The target is the anti-sigma factor antagonist from Thermomonospora.

Target sequence: MESDRVRVSHRRVSDVTVIRIAGELDVDAVDEVTAAIDRARRSDDDRLVFDLGGLEFLDNMGLRALIAAWKHARAHGGAVHLAALRPNVRWVLDVTQLNAYLPIHADVEDAVRAATAASADAPAEAEWDET

Starting minibinder: MKTRRERRLEKLKFFLEDPYEAFERREKARGKPSEEIREEFIESYLEYNDVFTEEEVREVLDN

Folding the sequences together gives this model.
Amino acid sequence: MESDRVRVSHRRVSDVTVIRIAGELDVDAVDEVTAAIDRARRSDDDRLVFDLGGLEFLDNMGLRALIAAWKHARAHGGAVHLAALRPNVRWVLDVTQLNAYLPIHADVEDAVRAATAASADAPAEAEWDET
Amino acid sequence: MKTRRERRLEKLKFFLEDPYEAFERREKARGKPSEEIREEFIESYLEYNDVFTEEEVREVLDN
Repeated sequence: MESDRVRVSHRRVSDVTVIRIAGELDVDAVDEVTAAIDRARRSDDDRLVFDLGGLEFLDNMGLRALIAAWKHARAHGGAVHLAALRPNVRWVLDVTQLNAYLPIHADVEDAVRAATAASADAPAEAEWDET
Repeated sequence: MKTRRERRLEKLKFFLEDPYEAFERREKARGKPSEEIREEFIESYLEYNDVFTEEEVREVLDN
């Protein structure tokens, strides 16, 4: 069986689109995941939360897909947040210091709250203490 | 057609490429020699990651 096949789904939570990615996000999955992100986005300024609790593996190609989603959001006034990372995925973001661009949250609920709070969002990184 | 092992090592290579470059840049700025940097990176990988073995990681990082 193809146990390493990526699985992508999405759902709406208030004004936030939650995109669940499970399995392995690598060169073989990037086109499928990119297409799924594009389909899930309601508008160019949509706020996205990636639920990565089921993500088992993430390489450079997968990272580029997440960064591309972030660049798209930044260019259009949207947002990208990551949630529920497993230790190996978290390690990659920490070692590469990409956590400066891709806010990481312990769970989806926290990420949705942050994405909702950041809807006005030009000052997202410099703002007050918690939301 | 690539074998399962070759595909596995190729995935590891892509996985480690940017992390290694970032780690190496920071540690060279601190004055560490390249061999020490490589060994510390391997130790860090193995501490947080258990999918690939030490032998596989070293094979991918060979010059």

Every structure and binding outcome described here comes from computation, not from experiment.

The first variant changes F to L at position 15, in the binder's first helix, where the ring lies against target F57, L58, D59, W91 and V92. Versus the starting design, it is predicted to bind about equally well. Leucine reaches only target F57 and D59, so a smaller hydrophobic side chain seems to suffice here. F15 stays.

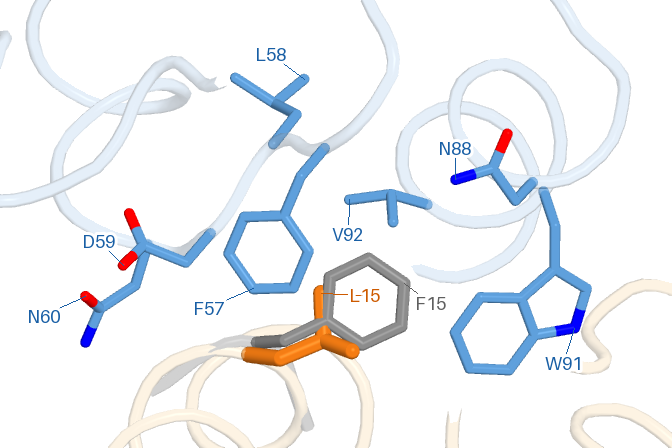
F to L at position 15 beside target F57, D59 and W91, with the old side chain gray, the new one orange and target residues blue. The close-ups each come from a single predicted structure, whose polar contacts are dashed; the text follows the consensus of the predictions, so the two can differ.

Farther along that helix comes R to L at position 26. The arginine hydrogen-bonds to the backbone of target V95 and rests against target Q97. This mutation probably impairs binding. The binder can no longer be placed on the target with confidence, plausibly because a leucine side chain has no donor for that hydrogen bond.

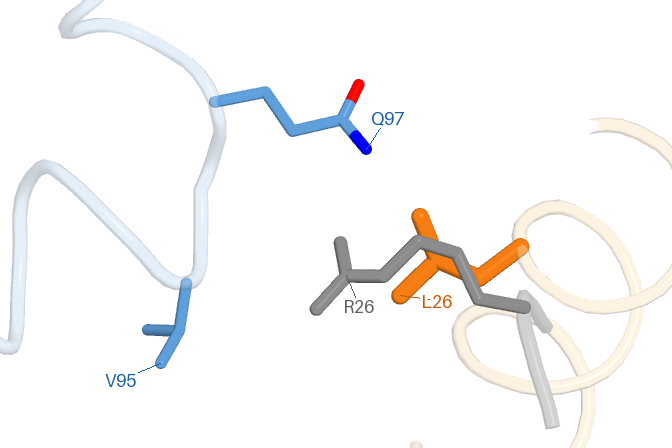
R to L at position 26, with target V95 and Q97.

The next variant pairs K to H at position 11 with D to S at position 18. K11 forms a salt bridge with target E24 and leans on target F57, while D18 touches target N60. The prediction is a loss of affinity, with no reliable binding orientation. A shorter, mostly neutral histidine would be a poor partner for the glutamate, though the serine may share the blame.

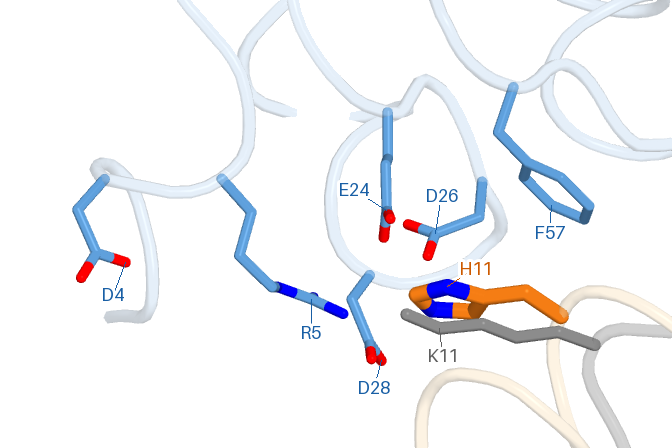
K to H at position 11, with target E24, D26 and F57.

V to Q at position 51 alters a binder loop residue that has no consistent contact with the target. Relative to the running best, still the starting design, it is likely to be strongly beneficial, and this variant takes over. The glutamine only grazes target E24 and F57. A polar amide may suit this acidic edge better than valine, but such light contacts do not explain so large a gain.

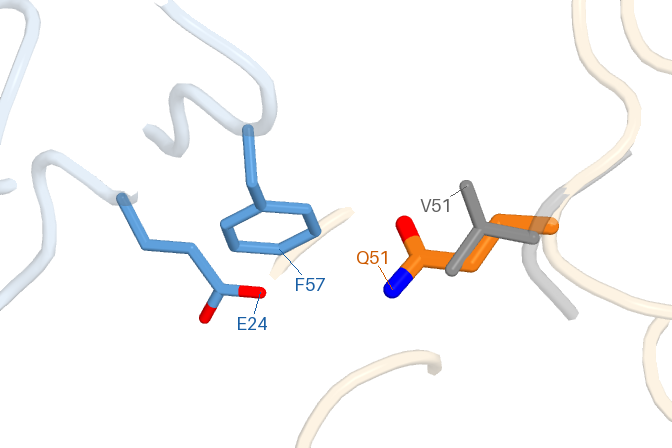
V to Q at position 51, with target E24 and F57.

Q to Y at position 51 then replaces that glutamine and its glancing contacts. This appears to impair modelled binding, so Q51 is kept. Tyrosine sits against target E24 and F57 and hydrogen-bonds to the glutamate, and binder K11 gains a salt bridge to target D26. These additions leave the loss unexplained, a reminder that a busier interface need not be a better one.

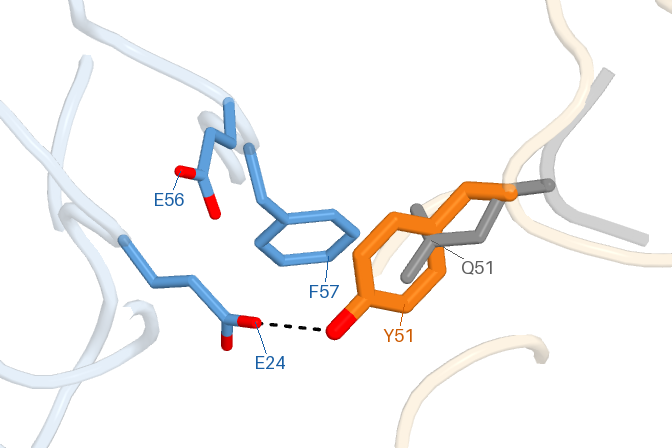
Q to Y at position 51, with target E24, E56 and F57.

Back in the first helix, F to R at position 15 comes with D to F at position 18. F15 spans target F57 to D59, W91 and V92, and D18 now hydrogen-bonds to target N60. Versus the running best, the variant is predicted to bind far worse. R15 keeps only target F57, while F18 touches target N60, L63 and T96 without the hydrogen bond. Binder R26 also loses its bond to the target backbone. Since leucine is tolerated at 15, I suspect the charge on a largely nonpolar surface, although the two mutations cannot be separated.

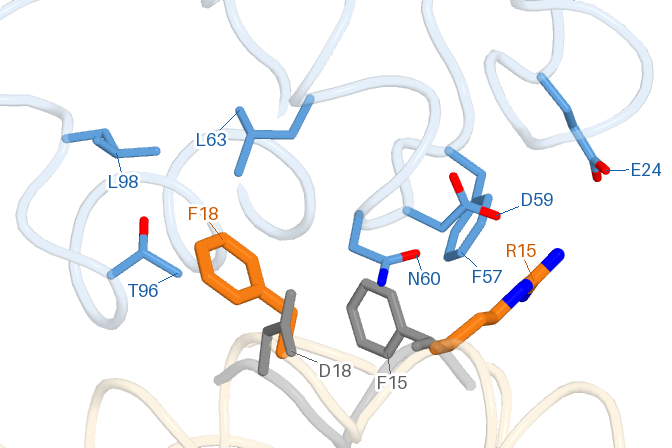
F to R at position 15 and D to F at position 18, with target F57, N60, L63 and T96.

Next are A to S at position 22 and S to D at position 34. A22 just brushes target V95 and T96, and S34, in the second helix, makes no lasting contact. Together they probably improve binding, and both enter the running best. S22 touches the same residues just as lightly and D34 stays off the interface, so the contacts offer no explanation.

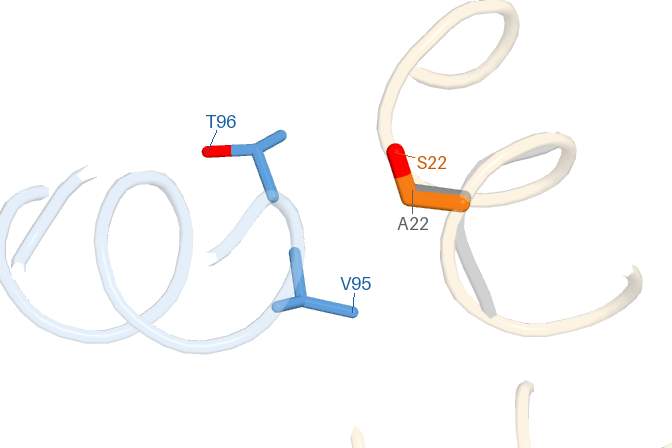
A to S at position 22, with target V95 and T96.

Y to A at position 45 is combined with Q to L at position 51. In the running best, Y45 lies against target W91 and Q51 against target F57. Predicted affinity falls sharply. Each new residue keeps its predecessor's partner, but contacts shift elsewhere: binder E17 replaces D18 in bonding to target N60, and binder F23 leaves target V95. Alanine presumably covers much less of the tryptophan, and leucine lacks the amide, so either could be costly.

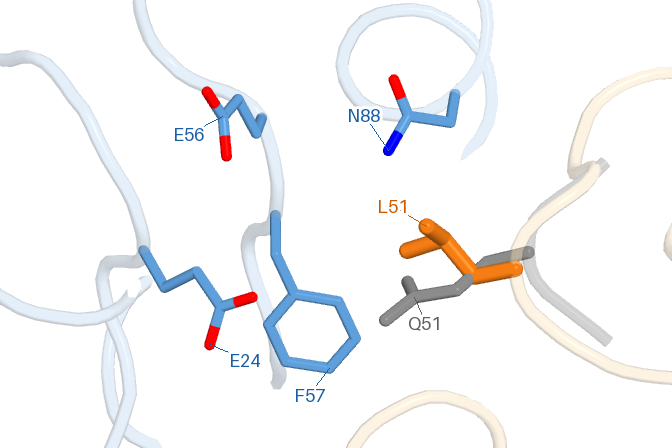
Q to L at position 51, with target E24, E56, F57 and N88.

Another variant carries P to D at position 19 and Y to Q at position 45. P19, in the first helix, nestles against target W91, V95 and T96, and Y45 meets the same tryptophan. The pair is likely to be highly detrimental to binding. No trustworthy model of the complex emerges. Burying a carboxylate on this mostly hydrophobic patch should be expensive, and losing the aromatic ring may add to the cost.

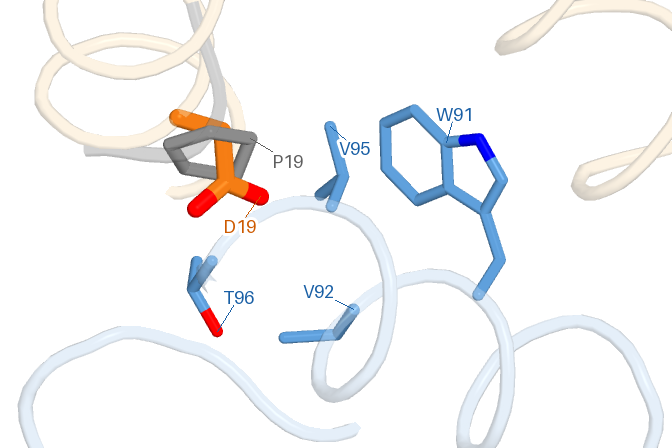
P to D at position 19, laid onto the earlier design's pose, with target W91, V92, V95 and T96.

F to Q at position 23 is then paired with Q to L at position 51. F23 contacts target V95, and Q51 contacts target F57. This appears to impair modelled binding severely. Q23 hardly reaches the valine, while L51 stays on the phenylalanine. Binder S22 gains a hydrogen bond to the backbone of target V95, and binder D18 loses its bond to target N60. Both variants carrying L51 fare badly, which casts suspicion on it without isolating it.

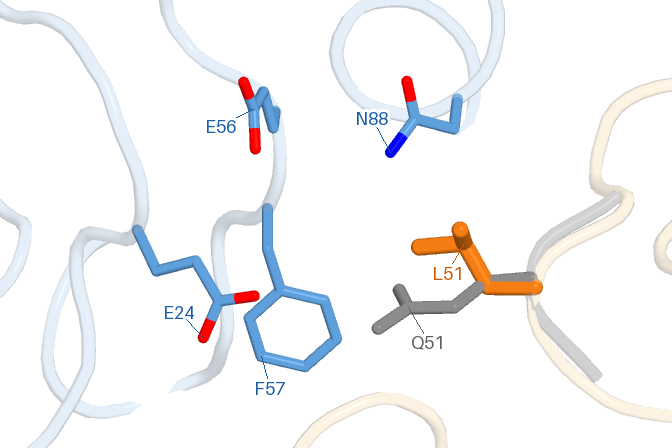
Q to L at position 51, shown near target E24, E56 and F57.

P to G at position 19 comes with F to L at position 52. The proline sits on target W91, V95 and T96, whereas F52, in the loop, only skims target F57. Versus the running best, binding is predicted to be much worse, and the binder's placement becomes uncertain. Glycine removes both the proline's nonpolar ring and its backbone restraint, which seems the likelier cause, though L52 may contribute.

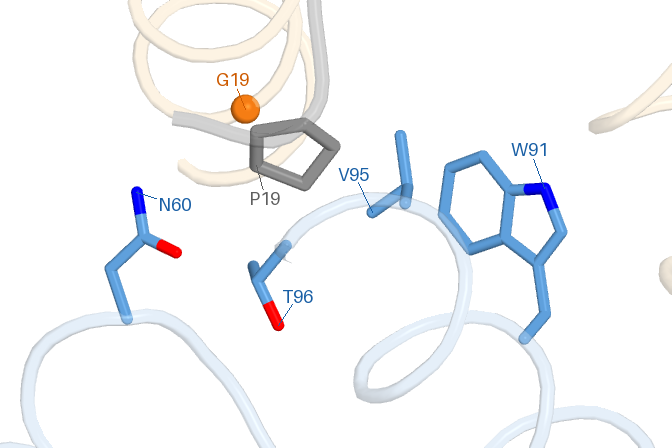
P to G at position 19, with target W91, V95 and T96.

The following variant has F to V at position 14 and F to R at position 41. F14 lies along target D59, N60 and M61, and F41 presses on target W91 from the second helix. These mutations probably weaken binding greatly. With no dependable structure to inspect, I can only infer that a charge is unwelcome among the aromatics around the tryptophan, or that a β-branched valine suits the first helix poorly.

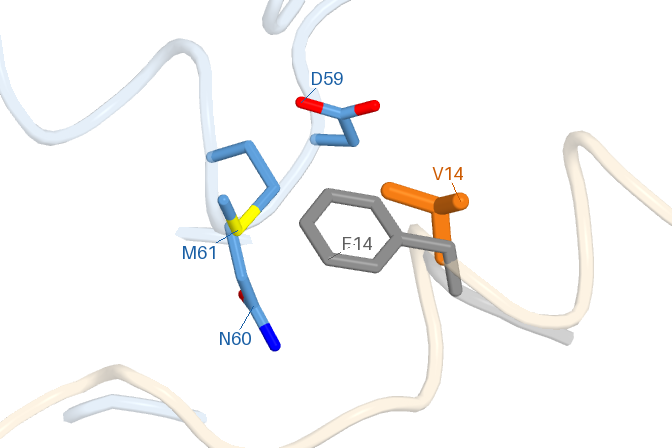
F to V at position 14, with target D59, N60 and M61.

F to N at position 14 replaces the same ring along target D59 to M61, this time with E to Q at position 36, which has no stable target contact. The result is a predicted gain in affinity, and the variant becomes the running best. N14 touches target D59, and its backbone hydrogen-bonds to the backbone of target N60. Binder E17 takes over from D18 in bonding to that target residue, binder L16 reaches target W91, and binder P19 adds target V92, while binder F15 leaves target L58 and D59. A small polar residue may let the helix settle better against this polar loop, although Q36 could also play a part.

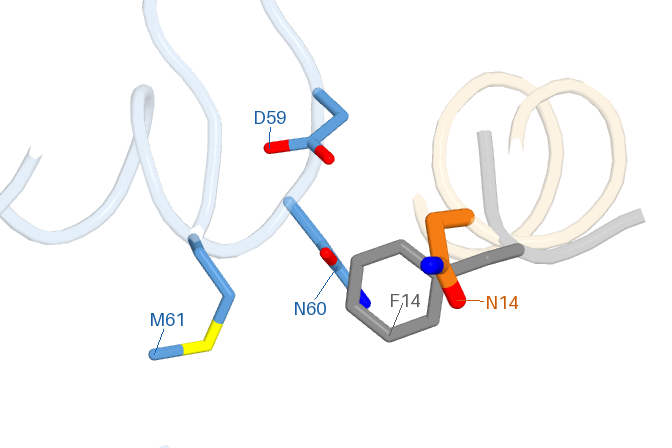
F to N at position 14, with target D59, N60 and M61.

P to K at position 19 is tried with S to I at position 44. P19 now contacts target W91, V92, V95 and T96, and S44 hydrogen-bonds to target W91. Relative to the running best, this is likely to be very damaging to binding. The complex cannot be modelled with confidence. A long, charged lysine probably fits the proline's site poorly, and isoleucine has no hydroxyl to offer the tryptophan.

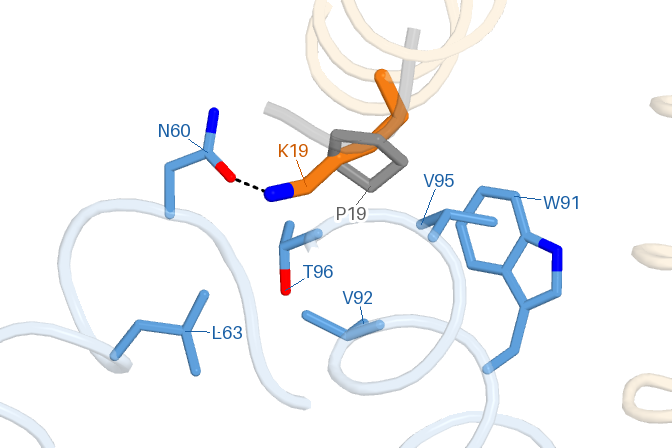
P to K at position 19, with target W91, V92, V95 and T96.

S to L at position 44 changes only the serine that hydrogen-bonds to target W91. It appears to weaken modelled binding. Leucine touches the tryptophan but cannot keep the bond, and binder N49 loses contact with target N88. A small polar partner for the indole seems to be worth more here than extra hydrophobic bulk.

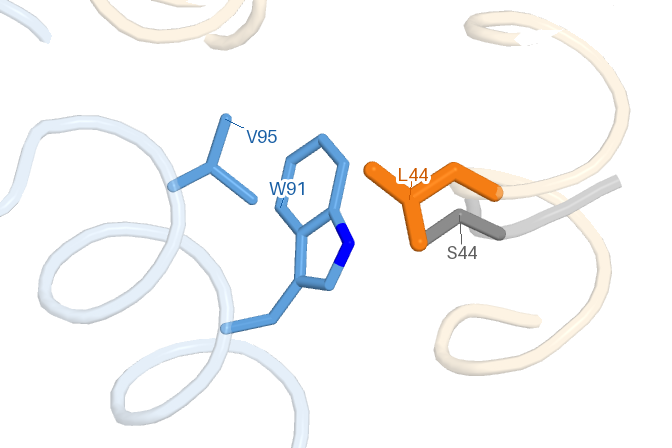
S to L at position 44, with target W91 and V95.

N to F at position 14 and S to A at position 22 restore two starting residues. N14 touches target D59 and makes the backbone bond to target N60, while S22 lightly meets target V95 and T96. Versus the running best, the variant is expected to bind far worse. A22 sits much as the serine does. F14 again lies along target D59 to M61, but the backbone bond disappears, as do the contacts recently gained by binder L16, E17 and P19. Because D34 and Q36 remain, this suggests that N14, S22 or both matter in their own right, with the contacts pointing toward N14.

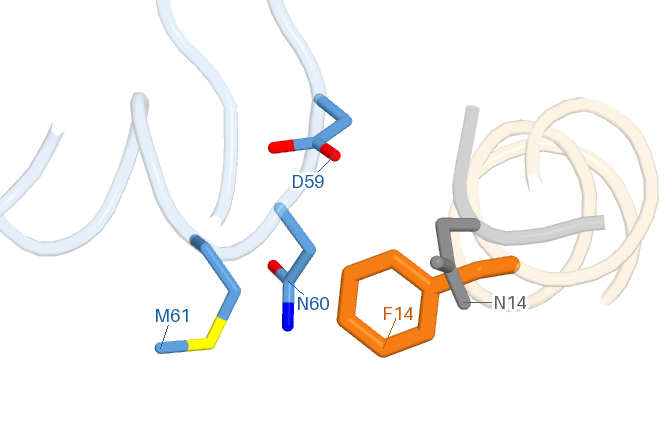
N to F at position 14, with target D59, N60 and M61.

P to I at position 19 replaces only the proline lying against target W91, V92, V95 and T96. It probably impairs binding by a wide margin. Isoleucine keeps those partners except target V95, but binder N14 comes away from target D59, and both N14 and E17 lose their hydrogen bonds to target N60. A new salt bridge from binder K11 to target D26 does not compensate. Hydrophobicity alone seems insufficient, and proline's compact shape or backbone geometry may position the preceding turn of helix.

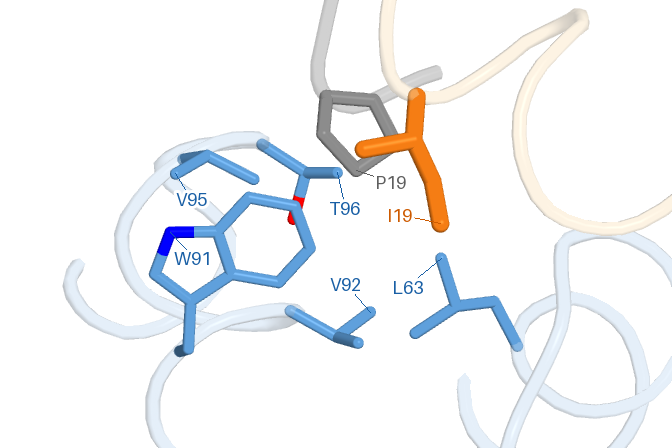
P to I at position 19, with target W91, V92, V95 and T96.

The best design overall carries F to N at position 14, A to S at position 22, S to D at position 34, E to Q at position 36 and V to Q at position 51. It is predicted to bind far better than the starting design, through a confidently modelled interface.

Final sequence: MKTRRERRLEKLKNFLEDPYESFERREKARGKPDEQIREEFIESYLEYNDQFTEEEVREVLDN

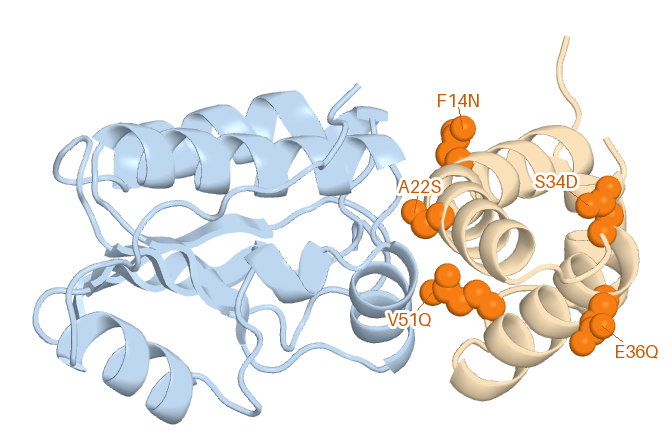
The whole final complex, with the target pale blue, the binder pale orange and the side chains that differ from the start as orange spheres.

The predictions favor a binder that surrounds target W91 with nonpolar side chains, here F15, L16, P19, F41, Y45 and Y48, and offers it a hydrogen bond from a small residue, S44. Proline is preferred at 19 over every replacement tried, though only isoleucine is tested alone. Position 15 accepts leucine as well as phenylalanine, at least in the starting design.

Around that core, the predictions favor polar contacts. Binder K11 pairs with target E24, and binder R26 bonds to the backbone of target V95. The binder's N14 backbone and E17 both engage target N60. At 51, glutamine is preferred to valine or tyrosine, and in the final model it hydrogen-bonds to the backbone of target E56. The separate contributions of binder S22, D34 and Q36 remain unresolved.

The predictions argue against replacing binder P19 or trading the hydrogen bonds at 26 and 44 for leucine. Less firmly, since the evidence comes from paired mutations, they also discourage charges at 15, 19 and 41, removing the rings at 23 and 45, and hydrophobic residues at 14.